Nanobody design against Lysinibacillus RNA polymerase subunit sigma-70

Target sequence: MHQDIPKIEHLYDCYHRDVYHFALYYTNSKQEAEDITQETFFKAMKQLDKLKDNDKVKTWLFSIARNTAVDIHRRQKIKRLITEKLSWQPVLKEVPKPLEIVEKNEQWQTVQEALMTLKSHDRIIIICRMLKDYTIQETAVILGISEVKVRVDFHRAMARLRKKVGRDD

Starting nanobody, numbered sequentially rather than by an antibody scheme: QVQLVETGGGLVQAGGSLRLSCATSGFSFGASLMGWYRQAPGKERELVASIMKGFPPIYADSVKGRFTISRDNAKNTISLEMNSLKPDDTAVYYCNILRLNFDFEENWGQGTQVTVSS

Predicted complex (target, then binder):
Amino acid sequence: MHQDIPKIEHLYDCYHRDVYHFALYYTNSKQEAEDITQETFFKAMKQLDKLKDNDKVKTWLFSIARNTAVDIHRRQKIKRLITEKLSWQPVLKEVPKPLEIVEKNEQWQTVQEALMTLKSHDRIIIICRMLKDYTIQETAVILGISEVKVRVDFHRAMARLRKKVGRDD
Amino acid sequence: QVQLVETGGGLVQAGGSLRLSCATSGFSFGASLMGWYRQAPGKERELVASIMKGFPPIYADSVKGRFTISRDNAKNTISLEMNSLKPDDTAVYYCNILRLNFDFEENWGQGTQVTVSS
């Protein structure tokens, strides 16, 4: 059994688009999503030695991404990474491009606007379960809560989201 | 690979009905935006109807009340029921799926012709 911890560049190549999309859904801001992505991989680089199980890389990385998204969005704009770089920094060599069709899709824009009206916890759990299609177990690890709480909280969060969108049964 | 195949097009008299179907394979419906677009000669492709799991469909104003989009997860199909057809509905109709979970991957069918005669 091999427990090789991948280099940060490999993690970036594998996951940067996924982190960007998570951050874009959370913030509805291309600029904040870019900032969150860069900061997430910077933090991941510093903490890589703490990762003991390569099979948990995804949930570990998204725990960092979730915390980073909450911090940066609350503070709105933080650019200190640019001024503090001394050795190596993650660079978005290919800035993920949001699809023009997604941005023009009226149904999605209605859902995205409603998502921004929800509290942080509800927004994150919907992103994990509905948009990223993470399992209940993965979501529980990312959020630091029990699987039972994931089920309950997701159900309530979706009910709130549907109410804001004006869902017809 | 994701594949989309439209069926159900054809020639119909004004006031008639057609039901378009889009068979899908190679993906899960999960977090996807699914829809029907149409393109008449000399015009840009336009959204006709869009559906996302758990939310009301959206329709172009020109088709509201006449068209109904639905999805059948068990059959992996997306359908467009078209009633009270008008000559202005004449176009090539395309099925579209936009995957939201990773990469915003977009997939189109080849299209099916709908012709509404007066």

All structures and binding changes below were computed predictions, not lab measurements.

Trial 1 made Ala31Ser/Leu33Phe/Asp103Asn. Benchmarked against the starting design, the first reference, it ranked far lower for predicted binding. In CDR1, Ala31 had rested on target Leu131, and Leu33 on target Asn105, Gln107 and Trp108. In CDR3, Asp103 had formed a salt bridge with target Arg17. The variant could not be placed reliably, so crowding by phenylalanine and loss of the charge were only possible explanations.

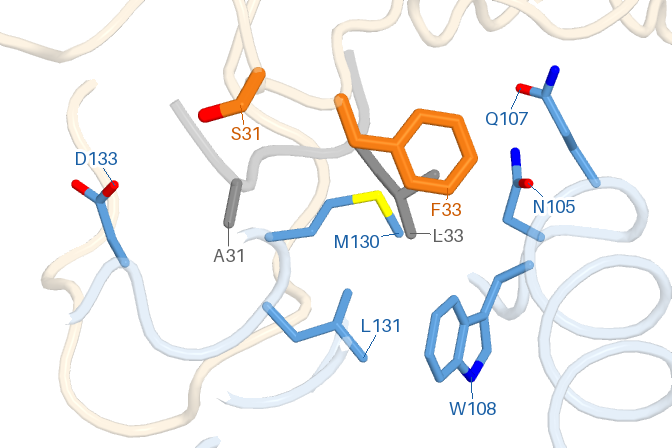
Leu33Phe and Ala31Ser near target Gln107, Trp108 and Leu131, with old side chains gray, new ones orange and target residues blue. Each close-up shows one of several predicted models, with close polar atoms joined by dashes; the text follows the consensus of the predictions, so the two can differ.

Trial 2, Ser50Thr/Glu105Asp, severely impaired predicted binding. Ser50 in CDR2 had hydrogen-bonded to target Gln107, while Glu105 in CDR3 had no consistent partner. Threonine keeps the hydroxyl, but its extra methyl may not have fitted. No dependable complex emerged to check this.

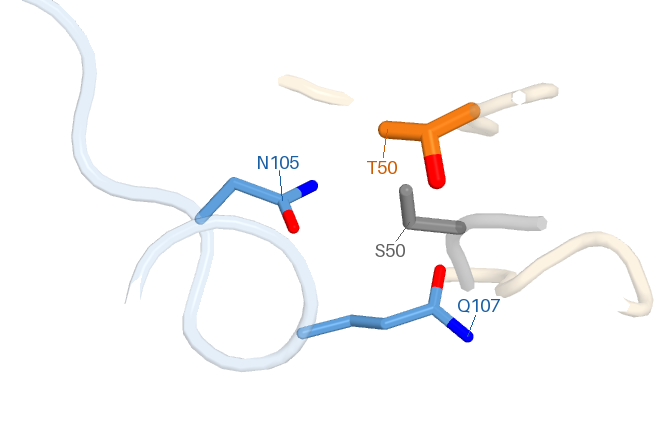
Ser50Thr beside target Asn105 and Gln107.

In trial 3, Leu100Thr/Phe104Leu probably weakened binding greatly, according to the model. Leu100 in CDR3 had lain against target Val102 and Trp108, with a backbone hydrogen bond to target Tyr25. Phe104 had covered target His21, Tyr25, Leu99 and Val102. Shrinking both plausibly removed too much hydrophobic surface, though the variant's placement was too uncertain to tell.

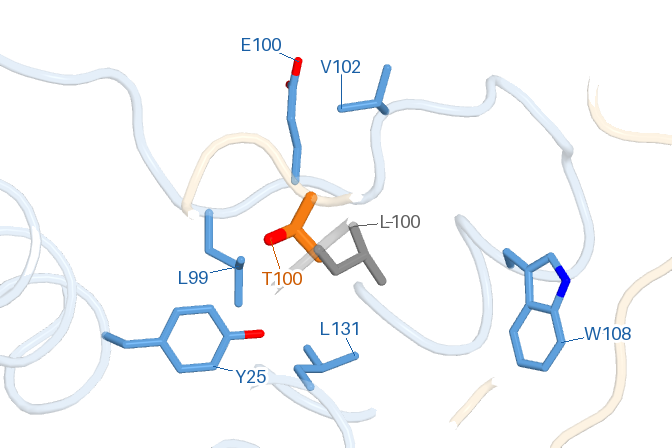
Leu100Thr among target Tyr25, Val102, Trp108 and Leu131.

Trial 4 made Gly54Tyr/Phe104Leu, which ranked above the reference for predicted binding and replaced it. Tyr54 in CDR2 kept glycine's backbone hydrogen bond to target Arg162 and added a ring against target Met130, Phe154 and Met158, a hydrophobic patch well suited to an aromatic. Leu104 retained only target Tyr25 and Leu99, and binder Leu98 lost target Ile101. The new ring likely outweighed these losses. Leucine was evidently acceptable at 104 here, which cast suspicion on Thr100 in trial 3.

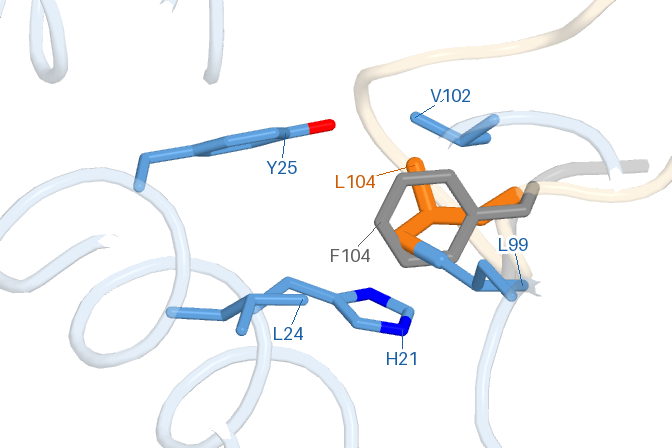
Phe104Leu near target His21, Tyr25, Leu99 and Val102.

Trial 5, Pro56Asp/Leu104Val/Glu106Ser, impaired predicted binding. Pro56 in CDR2 had sat against target Arg167, whereas aspartate only grazed target Gln107. The shorter Val104 and Ser106 in CDR3 held nothing consistently, giving up target Tyr25, Leu99 and Ile101. The nanobody shifted, and the hydrogen bond to target Tyr25 came from binder Arg99 instead of the Leu100 backbone. The smaller side chains may have lacked the necessary reach.

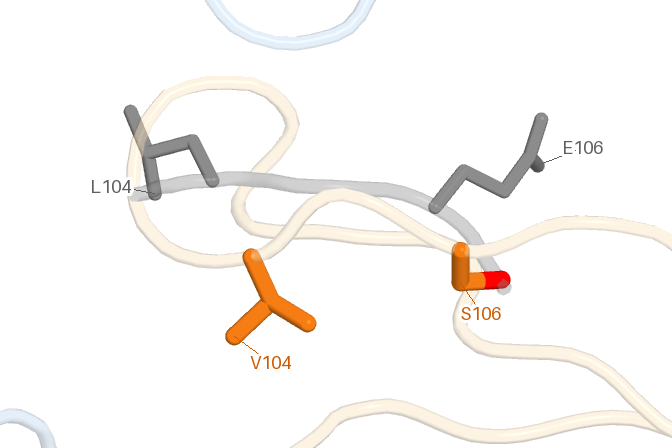
Leu104Val and Glu106Ser, with the old binder overlaid on the new pose and no target residue near enough to draw.

In trial 6, Gly30Leu/Leu33Pro/Asp103Glu was predicted to weaken binding greatly. Gly30 in CDR1 had only brushed target Asp133, Leu33 had met target Asn105, Gln107 and Trp108, and Asp103 had leaned on target Arg17. No credible complex was obtained. Replacing a flexible glycine and introducing a rigid proline could each have distorted CDR1.

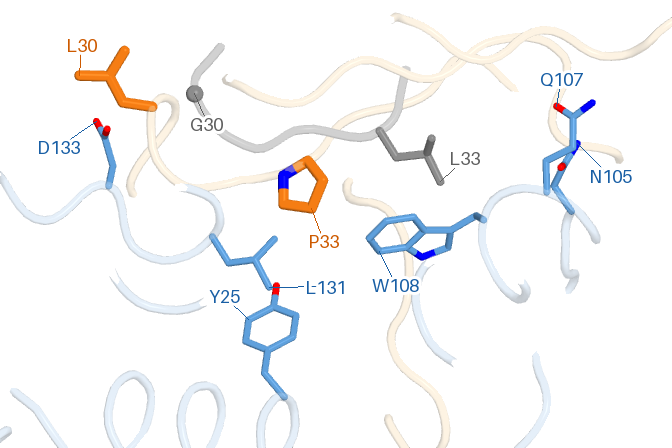
Leu33Pro and Gly30Leu near target Gln107, Trp108 and Asp133.

Trial 7 made Gly30His/Met52His, which ranked far below the reference for predicted binding. Met52 in CDR2 had nestled against target Trp108 and Met130, nonpolar neighbors that a polar histidine would suit poorly. However, the variant had no reliable placement, and as in trial 6 it had also lost Gly30, so either mutation could have been responsible.

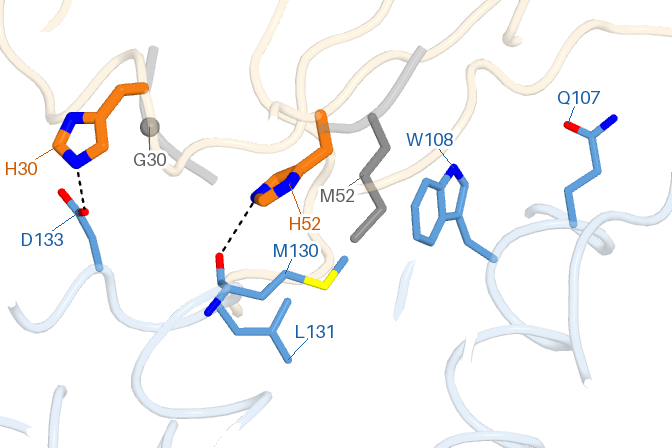
Met52His and Gly30His near target Trp108, Met130 and Asp133.

Trial 8, Tyr54Leu/Leu104Ile, reduced predicted binding. Leu54 kept the backbone bond to target Arg162 and still touched target Met158, but lost target Met130 and Phe154. Neighboring binder Phe55 lost target Met158 and Arg162. Ile104 traded target Tyr25 and Leu99 for His21, Pro98 and Val102. Both replacements were hydrophobic, suggesting that shape mattered too.

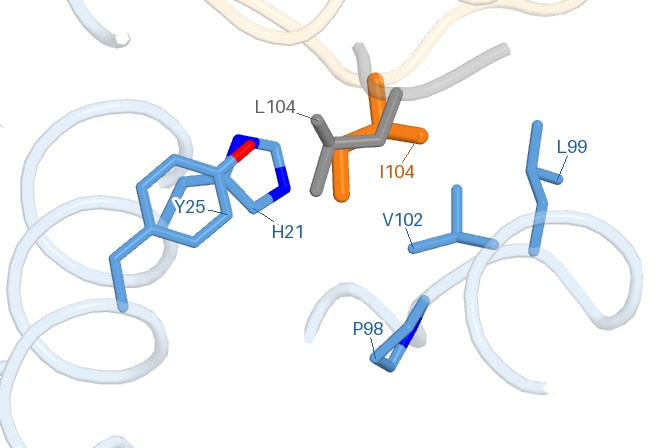
Leu104Ile among target His21, Tyr25, Pro98, Leu99 and Val102.

In trial 9, Leu100Asn/Phe102Leu probably weakened binding, going by the prediction. Polar Asn100 preserved the backbone bond to target Tyr25 but no longer lay against target Trp108. In CDR3, Leu102 exchanged phenylalanine's backbone bond to target His21 for packing against target His21, Leu24, Tyr25 and Trp108. The nanobody moved, pulling Ala31 off target Leu131 and Phe55 off target Met158. The new packing apparently did not repay these losses.

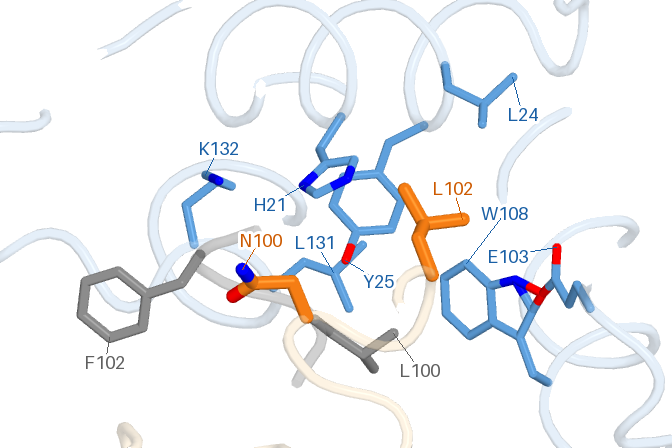
Phe102Leu and Leu100Asn near target His21, Tyr25 and Trp108, with the old binder overlaid on the new pose.

Trial 10 made Phe102Ile/Asp103Glu, which ranked about level with the reference for predicted binding and was not kept. Ile102 only skimmed target His21, but Glu103 took over the backbone hydrogen bond to it and stayed against target Arg17. That exchange may explain the tie. It also made Asp103Glu a less likely cause of the result in trial 6.

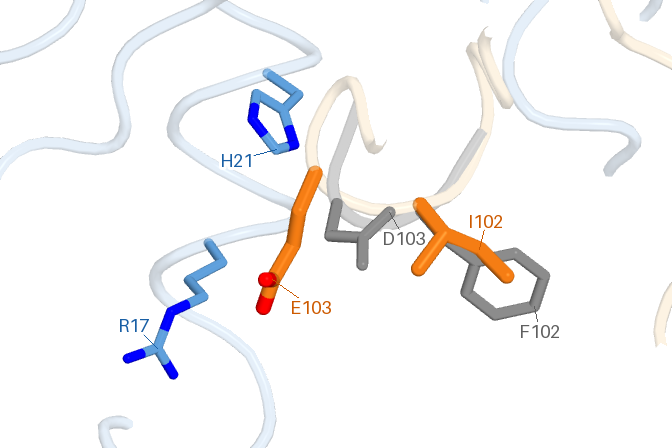
Asp103Glu and Phe102Ile beside target Arg17 and His21.

Trial 11, Asp103Gly/Glu106Gln, improved predicted binding and became the reference. Gly103 gave up target Arg17 and only brushed target His21 and Glu100. Gln106 replaced glutamate's contact with target Ile101 with a hydrogen bond to the backbone of target Glu103, while binder Leu104 moved from target Leu99 to Trp108. Removing two negative charges near this acidic target loop may have helped, as may glycine's flexibility.

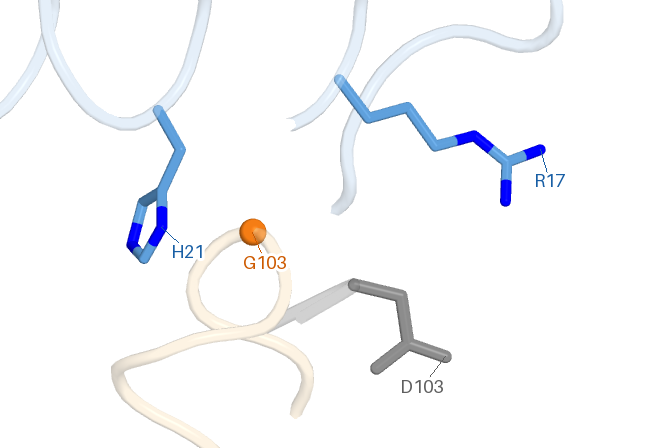
Asp103Gly beside target Arg17 and His21.

In trial 12, Ala31Arg/Tyr54Gln was predicted to weaken binding. Ala31 had by then been touching target Asp133, and arginine added a salt bridge to it. Gln54 held only target Met158, losing target Met130, Phe154 and the backbone bond to Arg162. An exposed salt bridge was probably poor compensation for the aromatic packing.

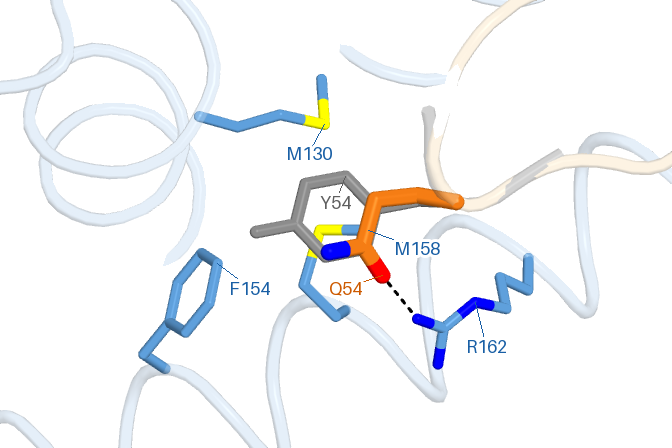
Tyr54Gln near target Met130, Phe154, Met158 and Arg162.

Trial 13 made Leu33Ile/Ile51Leu/Ile58Val, which ranked higher for predicted binding and became the reference. Ile33 kept target Trp108 but released Asn105 and Gln107. In CDR2, Leu51 still only grazed target Gln107, and Val58 rested on it as isoleucine had. Binder Met52 gained contact with target Trp108, and framework Leu47 with target Asn105. Subtle repacking was possible, but the contacts did not clearly explain the gain.

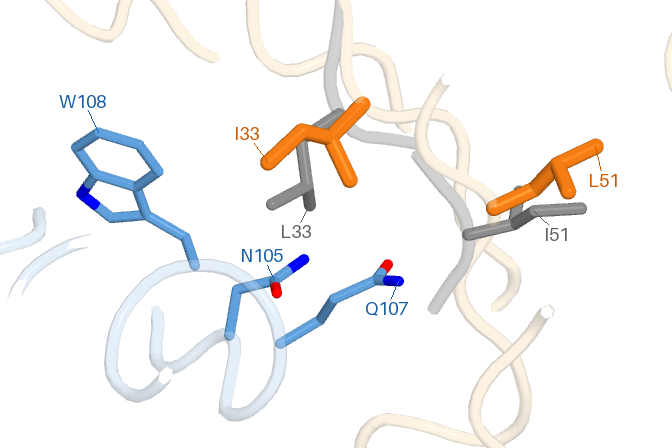
Leu33Ile and Ile51Leu near target Asn105, Gln107 and Trp108.

Trial 14, Tyr54Arg/Gly103Pro, impaired predicted binding. Arg54 kept target Phe154, Met158 and the backbone bond to Arg162, but lost target Met130 and brought a positive charge near that arginine. Pro103 lost glycine's light touch on target His21 and Tyr25, and binder Leu104 came away from target Tyr25 and Trp108, perhaps because proline stiffened the loop.

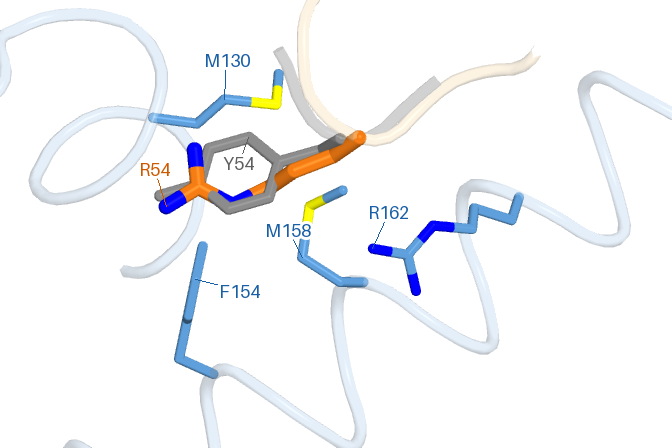
Tyr54Arg near target Met130, Phe154, Met158 and Arg162.

In trial 15, Met52Phe/Tyr54Gly/Phe55Met probably weakened binding, as modelled. Phe52 kept target Val111 and Met130 but swapped Trp108 for Leu131. Gly54 retained only its backbone bond to target Arg162. Met55 still met target Met130, Leu161, Arg162 and Val165, but lost Val111 and Met158. Binder Ser28 and Ala31 also left target Asp133. Removing both adjacent rings likely left the hydrophobic patch underfilled.

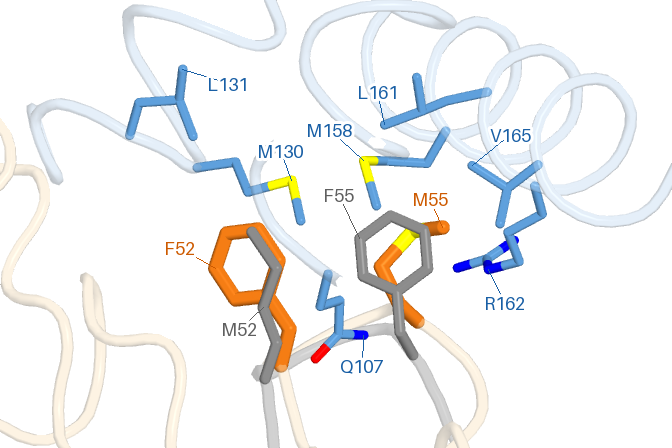
Phe55Met and Met52Phe among target Met130, Leu131, Met158, Leu161 and Val165.

The best design came from trial 13 and carried Leu33Ile/Ile51Leu/Gly54Tyr/Ile58Val/Asp103Gly/Phe104Leu/Glu106Gln. It had a confidently modelled interface and ranked far above the start for predicted binding.

Final sequence: QVQLVETGGGLVQAGGSLRLSCATSGFSFGASIMGWYRQAPGKERELVASLMKYFPPVYADSVKGRFTISRDNAKNTISLEMNSLKPDDTAVYYCNILRLNFGLEQNWGQGTQVTVSS

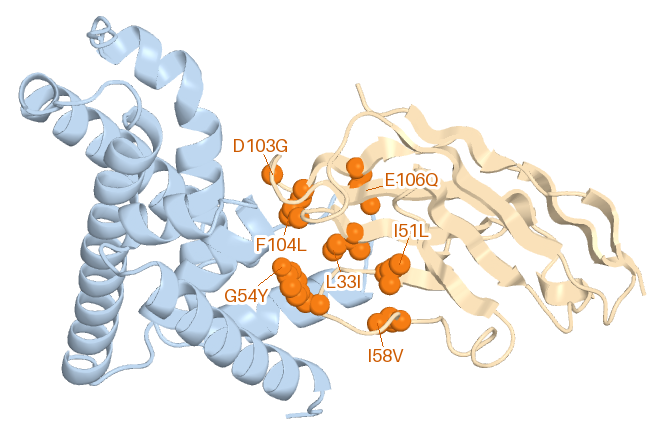
The final complex, with the target pale blue, the binder pale orange and side chains differing from the start as orange spheres.

The predictions favored hydrophobic coverage of two neighboring target surfaces, although mutations were always combined and single-position preferences remain inferences. Binder Tyr54 and Phe55 supplied rings for the helical patch of target Val111, Met130, Phe154, Met158, Leu161 and Val165. Every variant that replaced Tyr54 ranked lower. Around target Trp108 and Tyr25, the favored side chains were medium-sized and nonpolar: binder Ile33, Met52, Leu100 and Leu104.

Hydrogen bonds complemented this packing, from binder Ser50 to target Gln107, Ser28 to target Asp133, Gln106 to the target Glu103 backbone, and the backbones of binder residues 54, 100 and 101 to target Arg162, Tyr25 and Leu131, respectively. Binder position 103 did well as glycine and needed no salt bridge. The predictions argued against variants with polar residues at binder positions 52 or 100, phenylalanine or proline at 33, threonine at 50, bulk at 30, proline at 103, or valine or isoleucine at 104.